Target, a helix-turn-helix transcriptional regulator from Bacillota: MLHSCFPERLKSLRQEKNMLQQDLAEHLKVSKSTISGWEVGRNQPNYDTLIELSIFFGVSVDYLIGRRNY

Starting nanobody, numbered sequentially along the chain: EVQLVESGGGLVQAGGSLRLSCAASGRTSSLIAMGWFRQAPGKERTFVARISLSLGITYYADSVKGRFTISRDNAKNTVYLQMNSLKPEDTAIYYCAAIDLLNPRIEYDYWGQGTQVTVSS

Modelled complex:
């Protein structure tokens, strides 16, 4: 893919739940700067965190990384 | 296939405590979360608590926060629900459920048969 869909999809999912980056950071027990870095594409979550995001938002890992639209 | 078996239900007086267990067996390696739902007589099944099997992050329904604690023992493929300060409105059949990573819709694919919890006043 030309670029990862993850930053955009994460930001959209967070905003759909009316969550601040800090709110998501508290849920995942990471820093706000970690969430910010993911949403701008500076870095990426590890596999366990990706699975946690999948559970939290109710979407597939494939959706998060751009392989599926659901 | 995954089988979930609940245990630990029973009759308890209001203010009391009870600990439920859910043992998972079968092809459990792709499970990513386990949790508890409950169904009171004449009501729809509702969410109680979940623990992720990846990071151990817990999530609770508002009605049970501060009273119930979900935990896990990955060595035994077992999750527990410690229920403290029980109220008559906690009376329900409690179901264990699990999420399989291989299901692309990320929903509870497996369900136990349920265990009755009755809280008398």
């Amino acid at each position: 893919m030309l670029h990862s869909c993850f930053p955009e999809r994460l930001k959209s999912l967070r905003q759909e739940k009316n969550m601040l980056q800090q709110d998501l950071a508290e849920h995942l027990k990471v820093s706000k700067s970690t969430i910010s870095g993911w949403e701008v594409g500076r870095n990426q979550p590890n596999y366990d965190t990706l699975i946690e995001l999948s559970i939290f938002f109710g979407v597939s890992v494939d959706y998060l990384i751009g392989r599926r639209n659901y | 296939e995954v089988q979930l078996v609940e245990s630990g239900g029973g009759l308890v007086q209001a203010g009391g405590s009870l600990r439920l267990s859910c043992a998972a067996s079968g092809r459990t390696s792709s499970l990513i979360a386990m949790g508890w739902f409950r169904q009171a007589p004449g009501k729809e099944r509702t969410f109680v608590a979940r623990i992720s099997l990846s990071l151990g992050i817990t999530y609770y329904a508002d009605s049970v926060k501060g009273r119930f604690t979900i935990s896990r023992d990955n060595a035994k493929n077992t999750v527990y629900l410690q229920m403290n300060s029980l109220k008559p409105e906690d009376t329900a059949i409690y179901y264990c459920a699990a999420i399989d990573l291989l299901n692309p819709r990320i929903e509870y694919d497996y369900w136990g048969q349920g265990t009755q919890v009755t809280v008398s006043s």

Every structure and every effect on binding described here is a computed prediction, not a measurement.

## Candidate 1

Q: What happens when the nanobody's serine 52, in CDR2, is mutated to asparagine?

A: The modelled interface improves, and this becomes the best design so far. Both side chains hydrogen-bond to target Glu52, so the gain may come from changes nearby. Binder Arg50 forms a salt bridge with that glutamate, binder Ser54 shifts its hydrogen bond from it to target Asp48, and binder Ile106 settles against target Ser54.

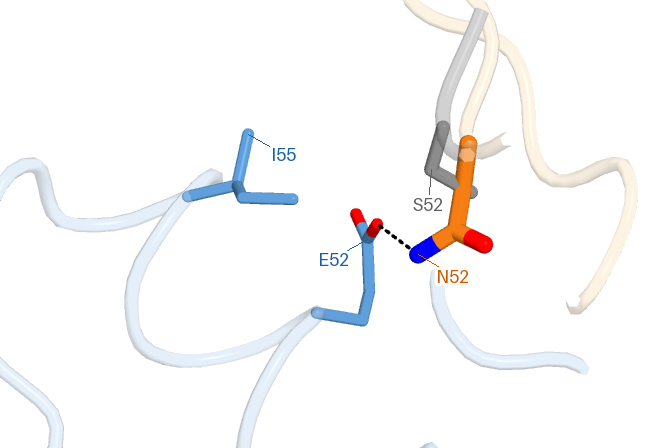
Serine 52 (gray) to asparagine (orange), with target Glu52 and Ile55 (blue). In every panel, a dashed line is a polar contact in that particular model; only those that persist from model to model count as bonds in the text.

## Candidate 2

Q: With Asn52 in place, how does isoleucine 57 to histidine, also in CDR2, fare?

A: The modelled interface deteriorates sharply. Isoleucine rested against target His27, Leu28 and Glu52, whereas the histidine variant cannot be placed reliably. A polar ring probably fits this patch less well than a branched hydrocarbon.

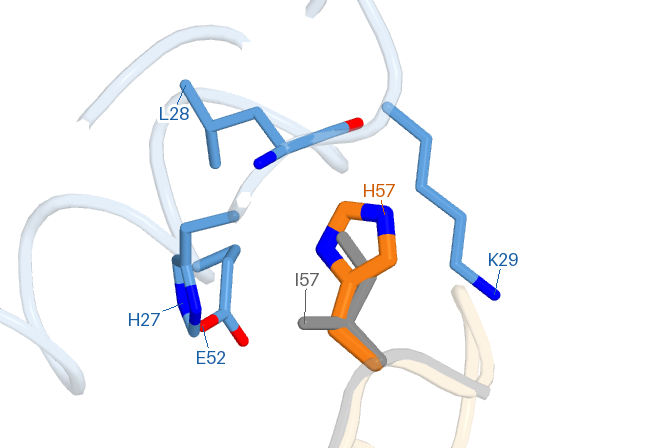
Isoleucine 57 to histidine, overlaid on the earlier pose, with target His27, Leu28 and Glu52.

## Candidate 3

Q: What does leucine 55 to glutamine do in CDR2?

A: It makes the modelled interface deteriorate badly. Leucine lay against target Asp48 and Glu52, and with glutamine no dependable pose emerges. Despite the acidic neighbours, nonpolar contact seems to matter here.

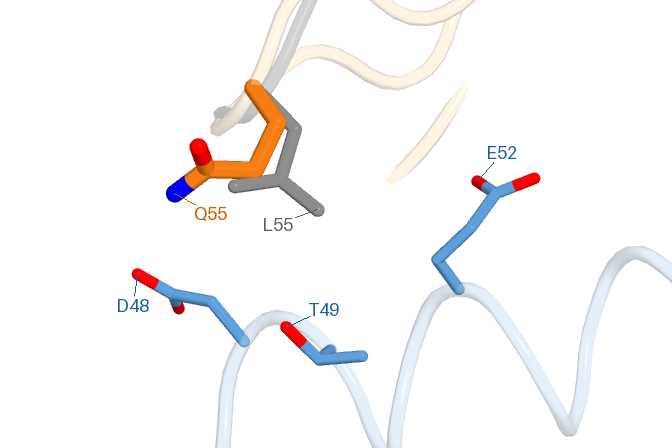
Leucine 55 to glutamine, overlaid on the earlier pose, with target Asp48, Thr49 and Glu52.

## Candidate 4

Q: What follows from asparagine 52 to tyrosine in CDR2?

A: A large deterioration of the modelled interface follows. Asparagine hydrogen-bonded to target Glu52, but the tyrosine variant has no trustworthy placement. The ring may be too bulky for a site that accepts serine and asparagine.

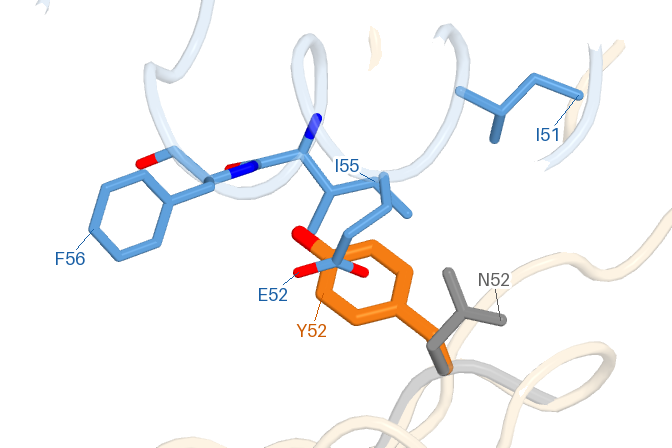
Asparagine 52 to tyrosine, overlaid on the earlier pose, with target Glu52 and Ile55.

## Candidate 5

Q: How about arginine 50 to tryptophan, at the start of CDR2?

A: The modelled interface deteriorates severely. Arginine paired with target Glu52 and leaned on target Ile55, while tryptophan leaves the pose uncertain. Its broad double ring may be unable to fit while offering the glutamate a polar partner.

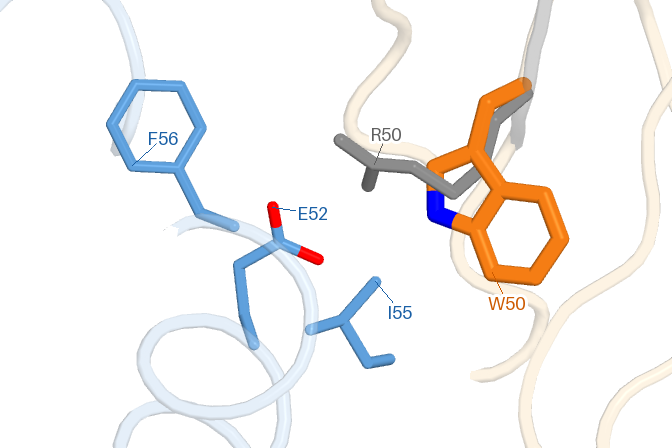
Arginine 50 to tryptophan, overlaid on the earlier pose, with target Glu52, Ile55 and Phe56.

## Candidate 6

Q: Over in CDR3, what comes of arginine 105 to phenylalanine?

A: The modelled interface deteriorates. Arginine had no consistent contact with the target, and phenylalanine only grazes target Tyr70. These contacts do not explain the loss.

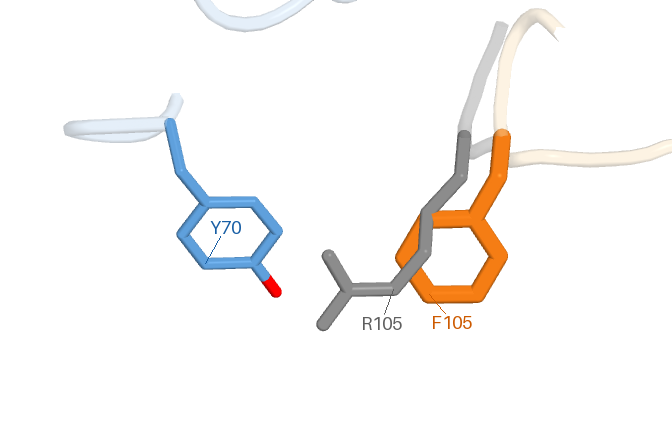
Arginine 105 to phenylalanine, with target Tyr70.

## Candidate 7

Q: Back in CDR2, what is the effect of serine 54 to alanine?

A: The modelled interface is essentially unchanged, so the serine stays. Its hydrogen bond to target Asp48 gives way to a faint touch from alanine, suggesting that the bond contributes little.

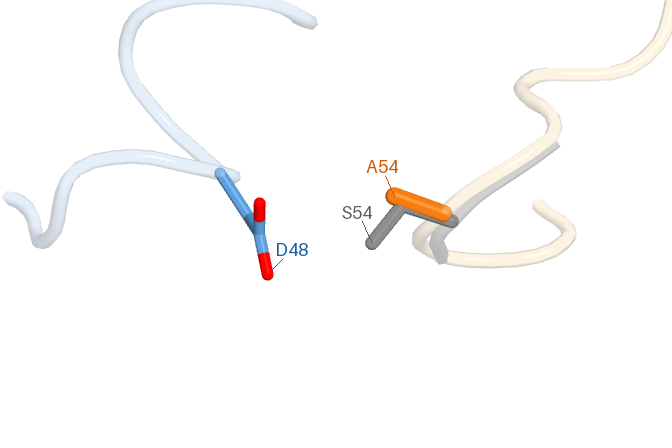
Serine 54 to alanine, with target Asp48.

## Candidate 8

Q: How does CDR2 respond to leucine 55 to phenylalanine?

A: The modelled interface deteriorates greatly. Leucine's fit against target Asp48 and Glu52 is replaced by an unreliable pose. Both side chains are hydrophobic, so size and shape probably count too.

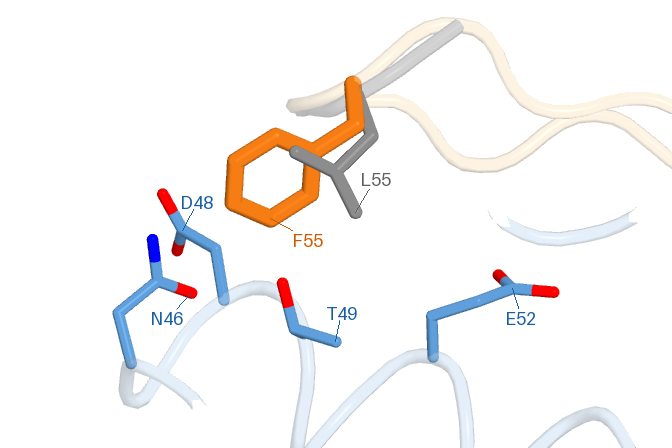
Leucine 55 to phenylalanine, overlaid on the earlier pose, with target Asp48, Thr49 and Glu52.

## Candidate 9

Q: What happens with tyrosine 59 to phenylalanine, at the end of CDR2?

A: Here the modelled interface deteriorates. Tyrosine sat against target His27 and Phe56, and the variant cannot be positioned with certainty. Only a hydroxyl is removed, so that group appears useful, though the contacts do not show why.

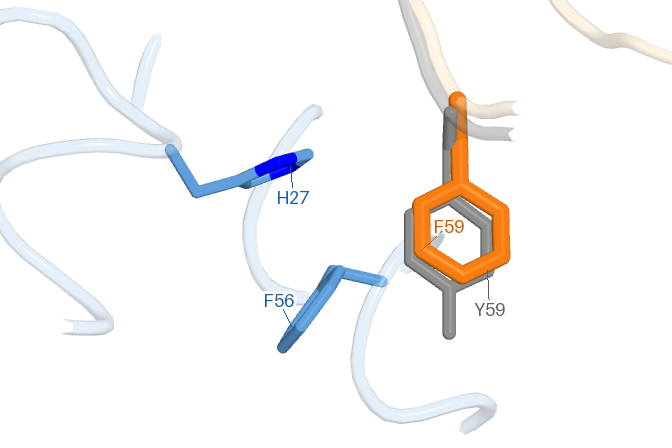
Tyrosine 59 to phenylalanine, with target His27 and Phe56.

## Candidate 10

Q: What does isoleucine 57 to asparagine bring to CDR2?

A: It brings a steep deterioration of the modelled interface. Isoleucine covered target His27, Leu28 and Glu52, but asparagine yields no credible pose. As with histidine, losing nonpolar surface is a likely cause.

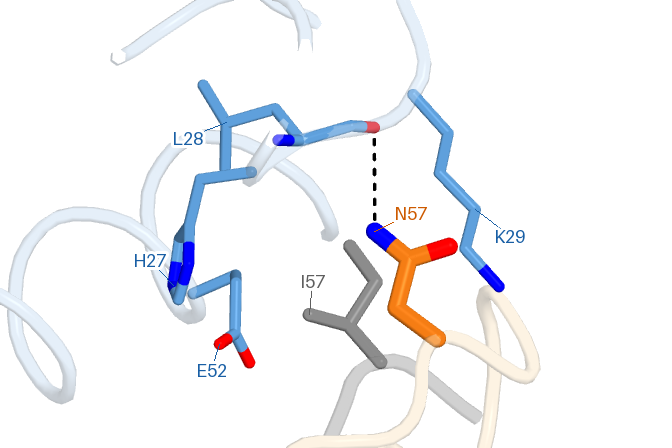
Isoleucine 57 to asparagine, with target His27, Leu28 and Glu52.

## Candidate 11

Q: And serine 54 to valine, in CDR2?

A: The modelled interface improves, and Val54 joins Asn52 in the best design so far. Valine presses against target Asp48 instead of hydrogen-bonding to it, plausibly filling space that alanine could not. The gain comes even though binder Arg50 loses its salt bridge to target Glu52.

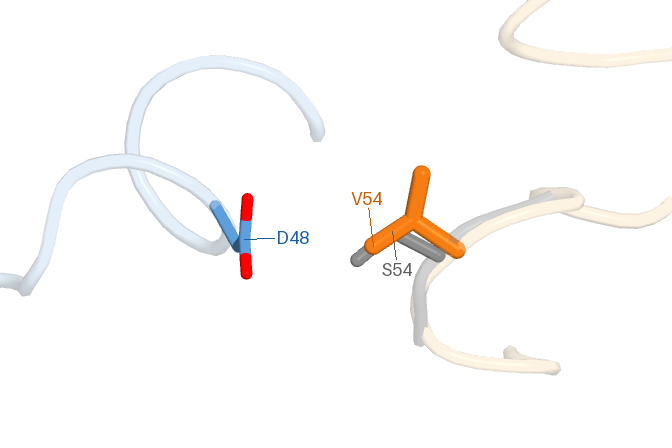
Serine 54 to valine, with target Asp48.

## Candidate 12

Q: Beside Val54, how does leucine 55 to aspartate fare?

A: The modelled interface deteriorates heavily. Leucine was in contact with target Asp48, and the aspartate variant finds no convincing pose. It removes nonpolar surface and probably adds repulsion from the target's acidic residues.

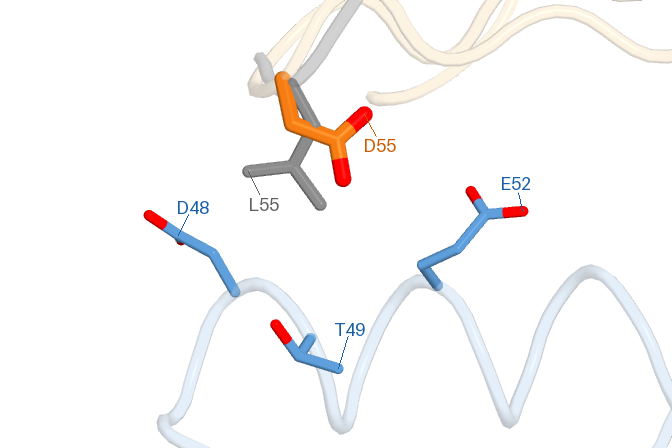
Leucine 55 to aspartate, overlaid on the earlier pose, with target Asp48, Thr49 and Glu52.

## Candidate 13

Q: What results from arginine 50 to tyrosine in CDR2?

A: The modelled interface improves greatly, and Tyr50 is carried forward with Asn52 and Val54. Arginine was by now only resting on target Ile55. Tyrosine keeps that contact, lies against target Glu52, and hydrogen-bonds to both that glutamate and target His27. Binder Ile99 also meets target Ile55. A single ring tipped with a hydroxyl seems to suit this partly polar site in a way tryptophan does not.

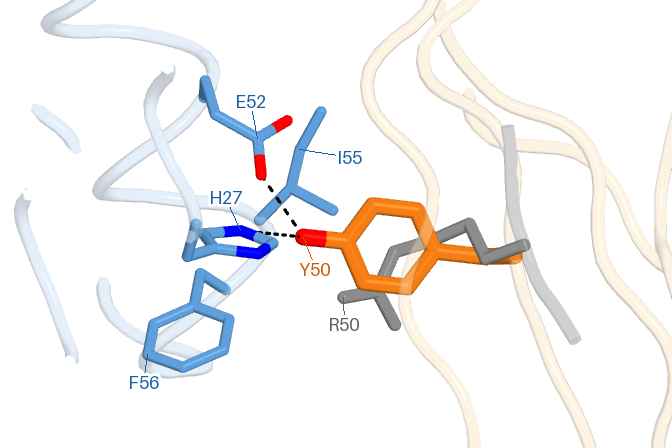
Arginine 50 to tyrosine, with target His27, Glu52, Ile55 and Phe56.

## Candidate 14

Q: What if that position then goes from tyrosine 50 to lysine?

A: The modelled interface deteriorates drastically. Tyrosine engaged target His27, Glu52 and Ile55, while lysine leaves the placement in doubt. Positive charge near the glutamate apparently cannot replace the ring and hydroxyl.

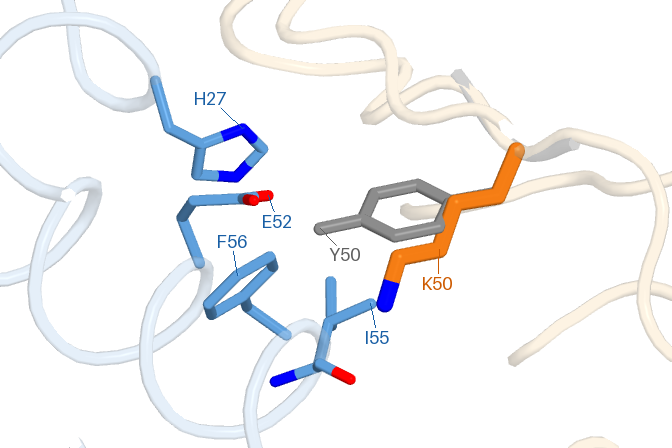
Tyrosine 50 to lysine, overlaid on the earlier pose, with target His27, Glu52 and Ile55.

## Candidate 15

Q: Where does isoleucine 57 to glutamine, in CDR2, lead?

A: To a modelled interface that deteriorates markedly. Glutamine hydrogen-bonds to the backbone of target His27 and still touches target Glu52, but gives up isoleucine's packing with target His27 and Leu28. Binder Tyr50 gains contact with target Phe56, while binder Val54 leaves target Asp48. The new bond seems a poor trade for the lost packing.

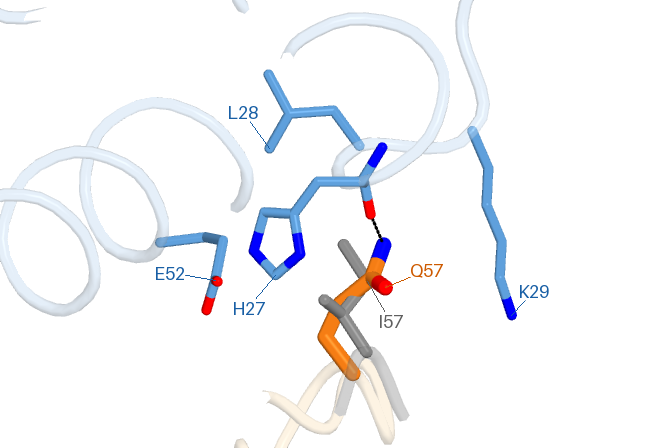
Isoleucine 57 to glutamine, with target His27, Leu28 and Glu52.

## Candidate 16

Q: In CDR3, what does leucine 101 to lysine do?

A: The modelled interface holds about level, and the mutation is not kept. Leucine only brushed target Ile51, and lysine makes no lasting contact, so the position looks peripheral. Binder Tyr50 also loses its hydrogen bond to target His27, hinting that this bond is dispensable.

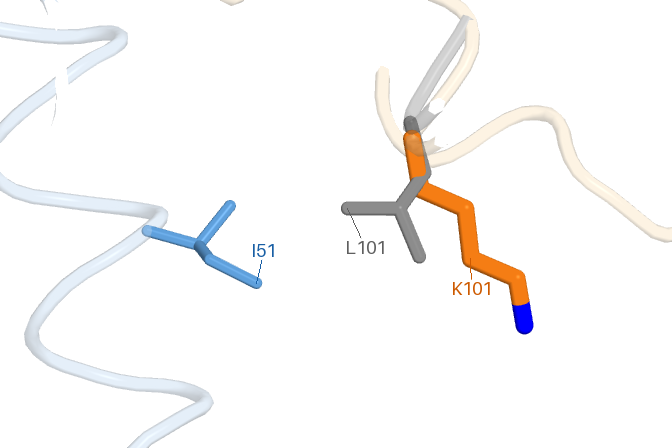
Leucine 101 to lysine, with target Ile51.

## Candidate 17

Q: How does isoleucine 106 to methionine, also in CDR3, compare?

A: The modelled interface stays much the same, so isoleucine remains. Either side chain rests on target Ser54, suggesting some freedom in hydrophobic shape. Binder Leu101 gains contact with target Ile51, without evident benefit.

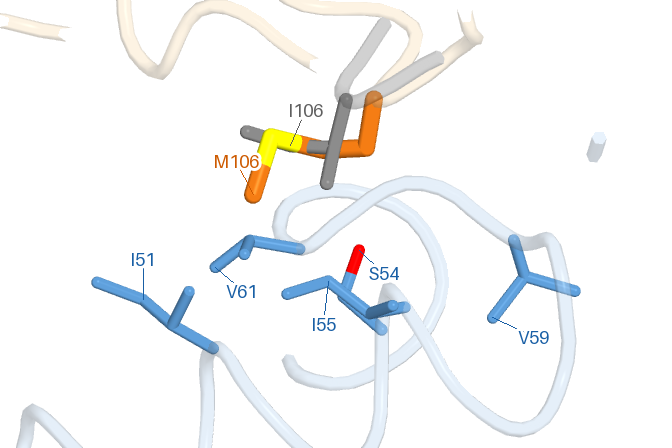
Isoleucine 106 to methionine, with target Ile51, Ser54 and Ile55.

## Candidate 18

Q: What about isoleucine 32 to valine, in CDR1?

A: There is little change in the modelled interface, and valine is not adopted. Isoleucine touched target Ile55, whereas valine touches target Ile51, as does binder Leu101. One hydrophobic contact appears to stand in for another.

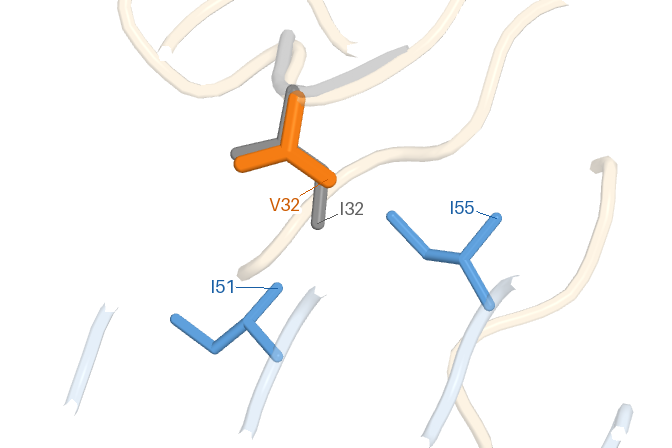
Isoleucine 32 to valine, with target Ile51 and Ile55.

## Candidate 19

Q: What is the effect of asparagine 52 to leucine in CDR2?

A: The modelled interface deteriorates by a wide margin. Asparagine hydrogen-bonded to target Glu52, and the leucine variant has no reliable pose. Leucine is similar in size but cannot make that bond, so polarity probably matters as well as compactness.

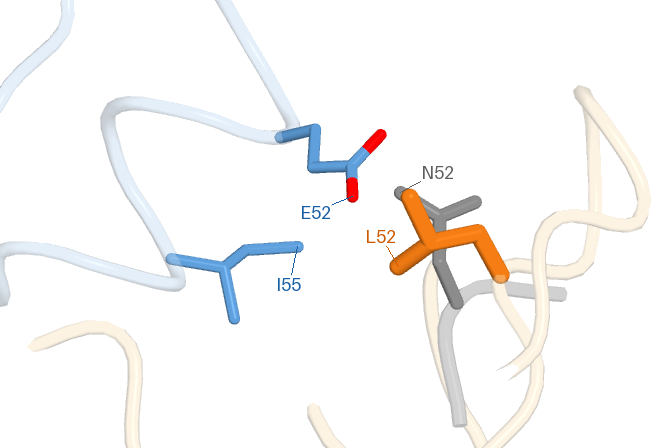
Asparagine 52 to leucine, overlaid on the earlier pose, with target Glu52 and Ile55.

## What this target wants

The best design overall is candidate 13, which carries serine 52 to asparagine, serine 54 to valine and arginine 50 to tyrosine. Its modelled interface is confidently predicted and greatly improved over the start.

Final sequence: EVQLVESGGGLVQAGGSLRLSCAASGRTSSLIAMGWFRQAPGKERTFVAYINLVLGITYYADSVKGRFTISRDNAKNTVYLQMNSLKPEDTAIYYCAAIDLLNPRIEYDYWGQGTQVTVSS

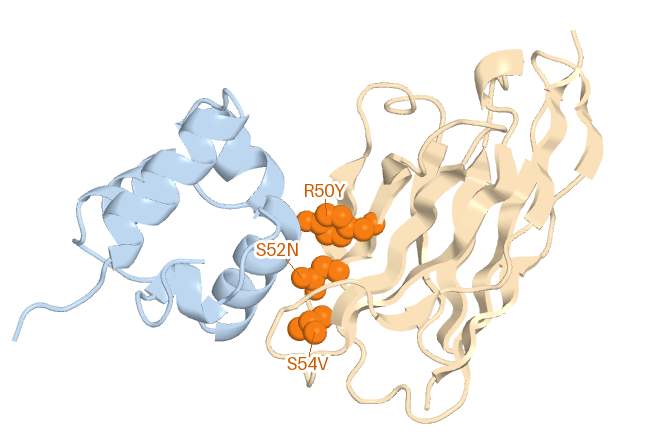
The final complex, with the target pale blue, the binder pale orange and the mutated side chains as orange spheres.

The predictions favor an interface carried by CDR2 and centred on target Glu52. In the binder, they favor tyrosine at 50, reaching target His27, Glu52 and Ile55, and a compact hydrogen-bonding residue at 52, with asparagine ahead of serine. Around these they favor aliphatic side chains: Val54 and Leu55 against target Asp48, and Ile57 against target His27, Leu28 and Glu52. Binder Tyr59, beside target His27 and Phe56, does better with its hydroxyl.

Binder Ile32 and Ile99 add hydrophobic contact with target Ile55, and binder Ile106 with target Ser54. Positions 32, 101 and 106 each tolerate the substitution tried.

The predictions argue against polar or charged residues at binder positions 55 and 57, phenylalanine at 55, 59 or 105, tyrosine or leucine at 52, and tryptophan or lysine at 50. Even beside this target's acidic residues, they often favor a close-fitting shape over an added charge or hydrogen bond.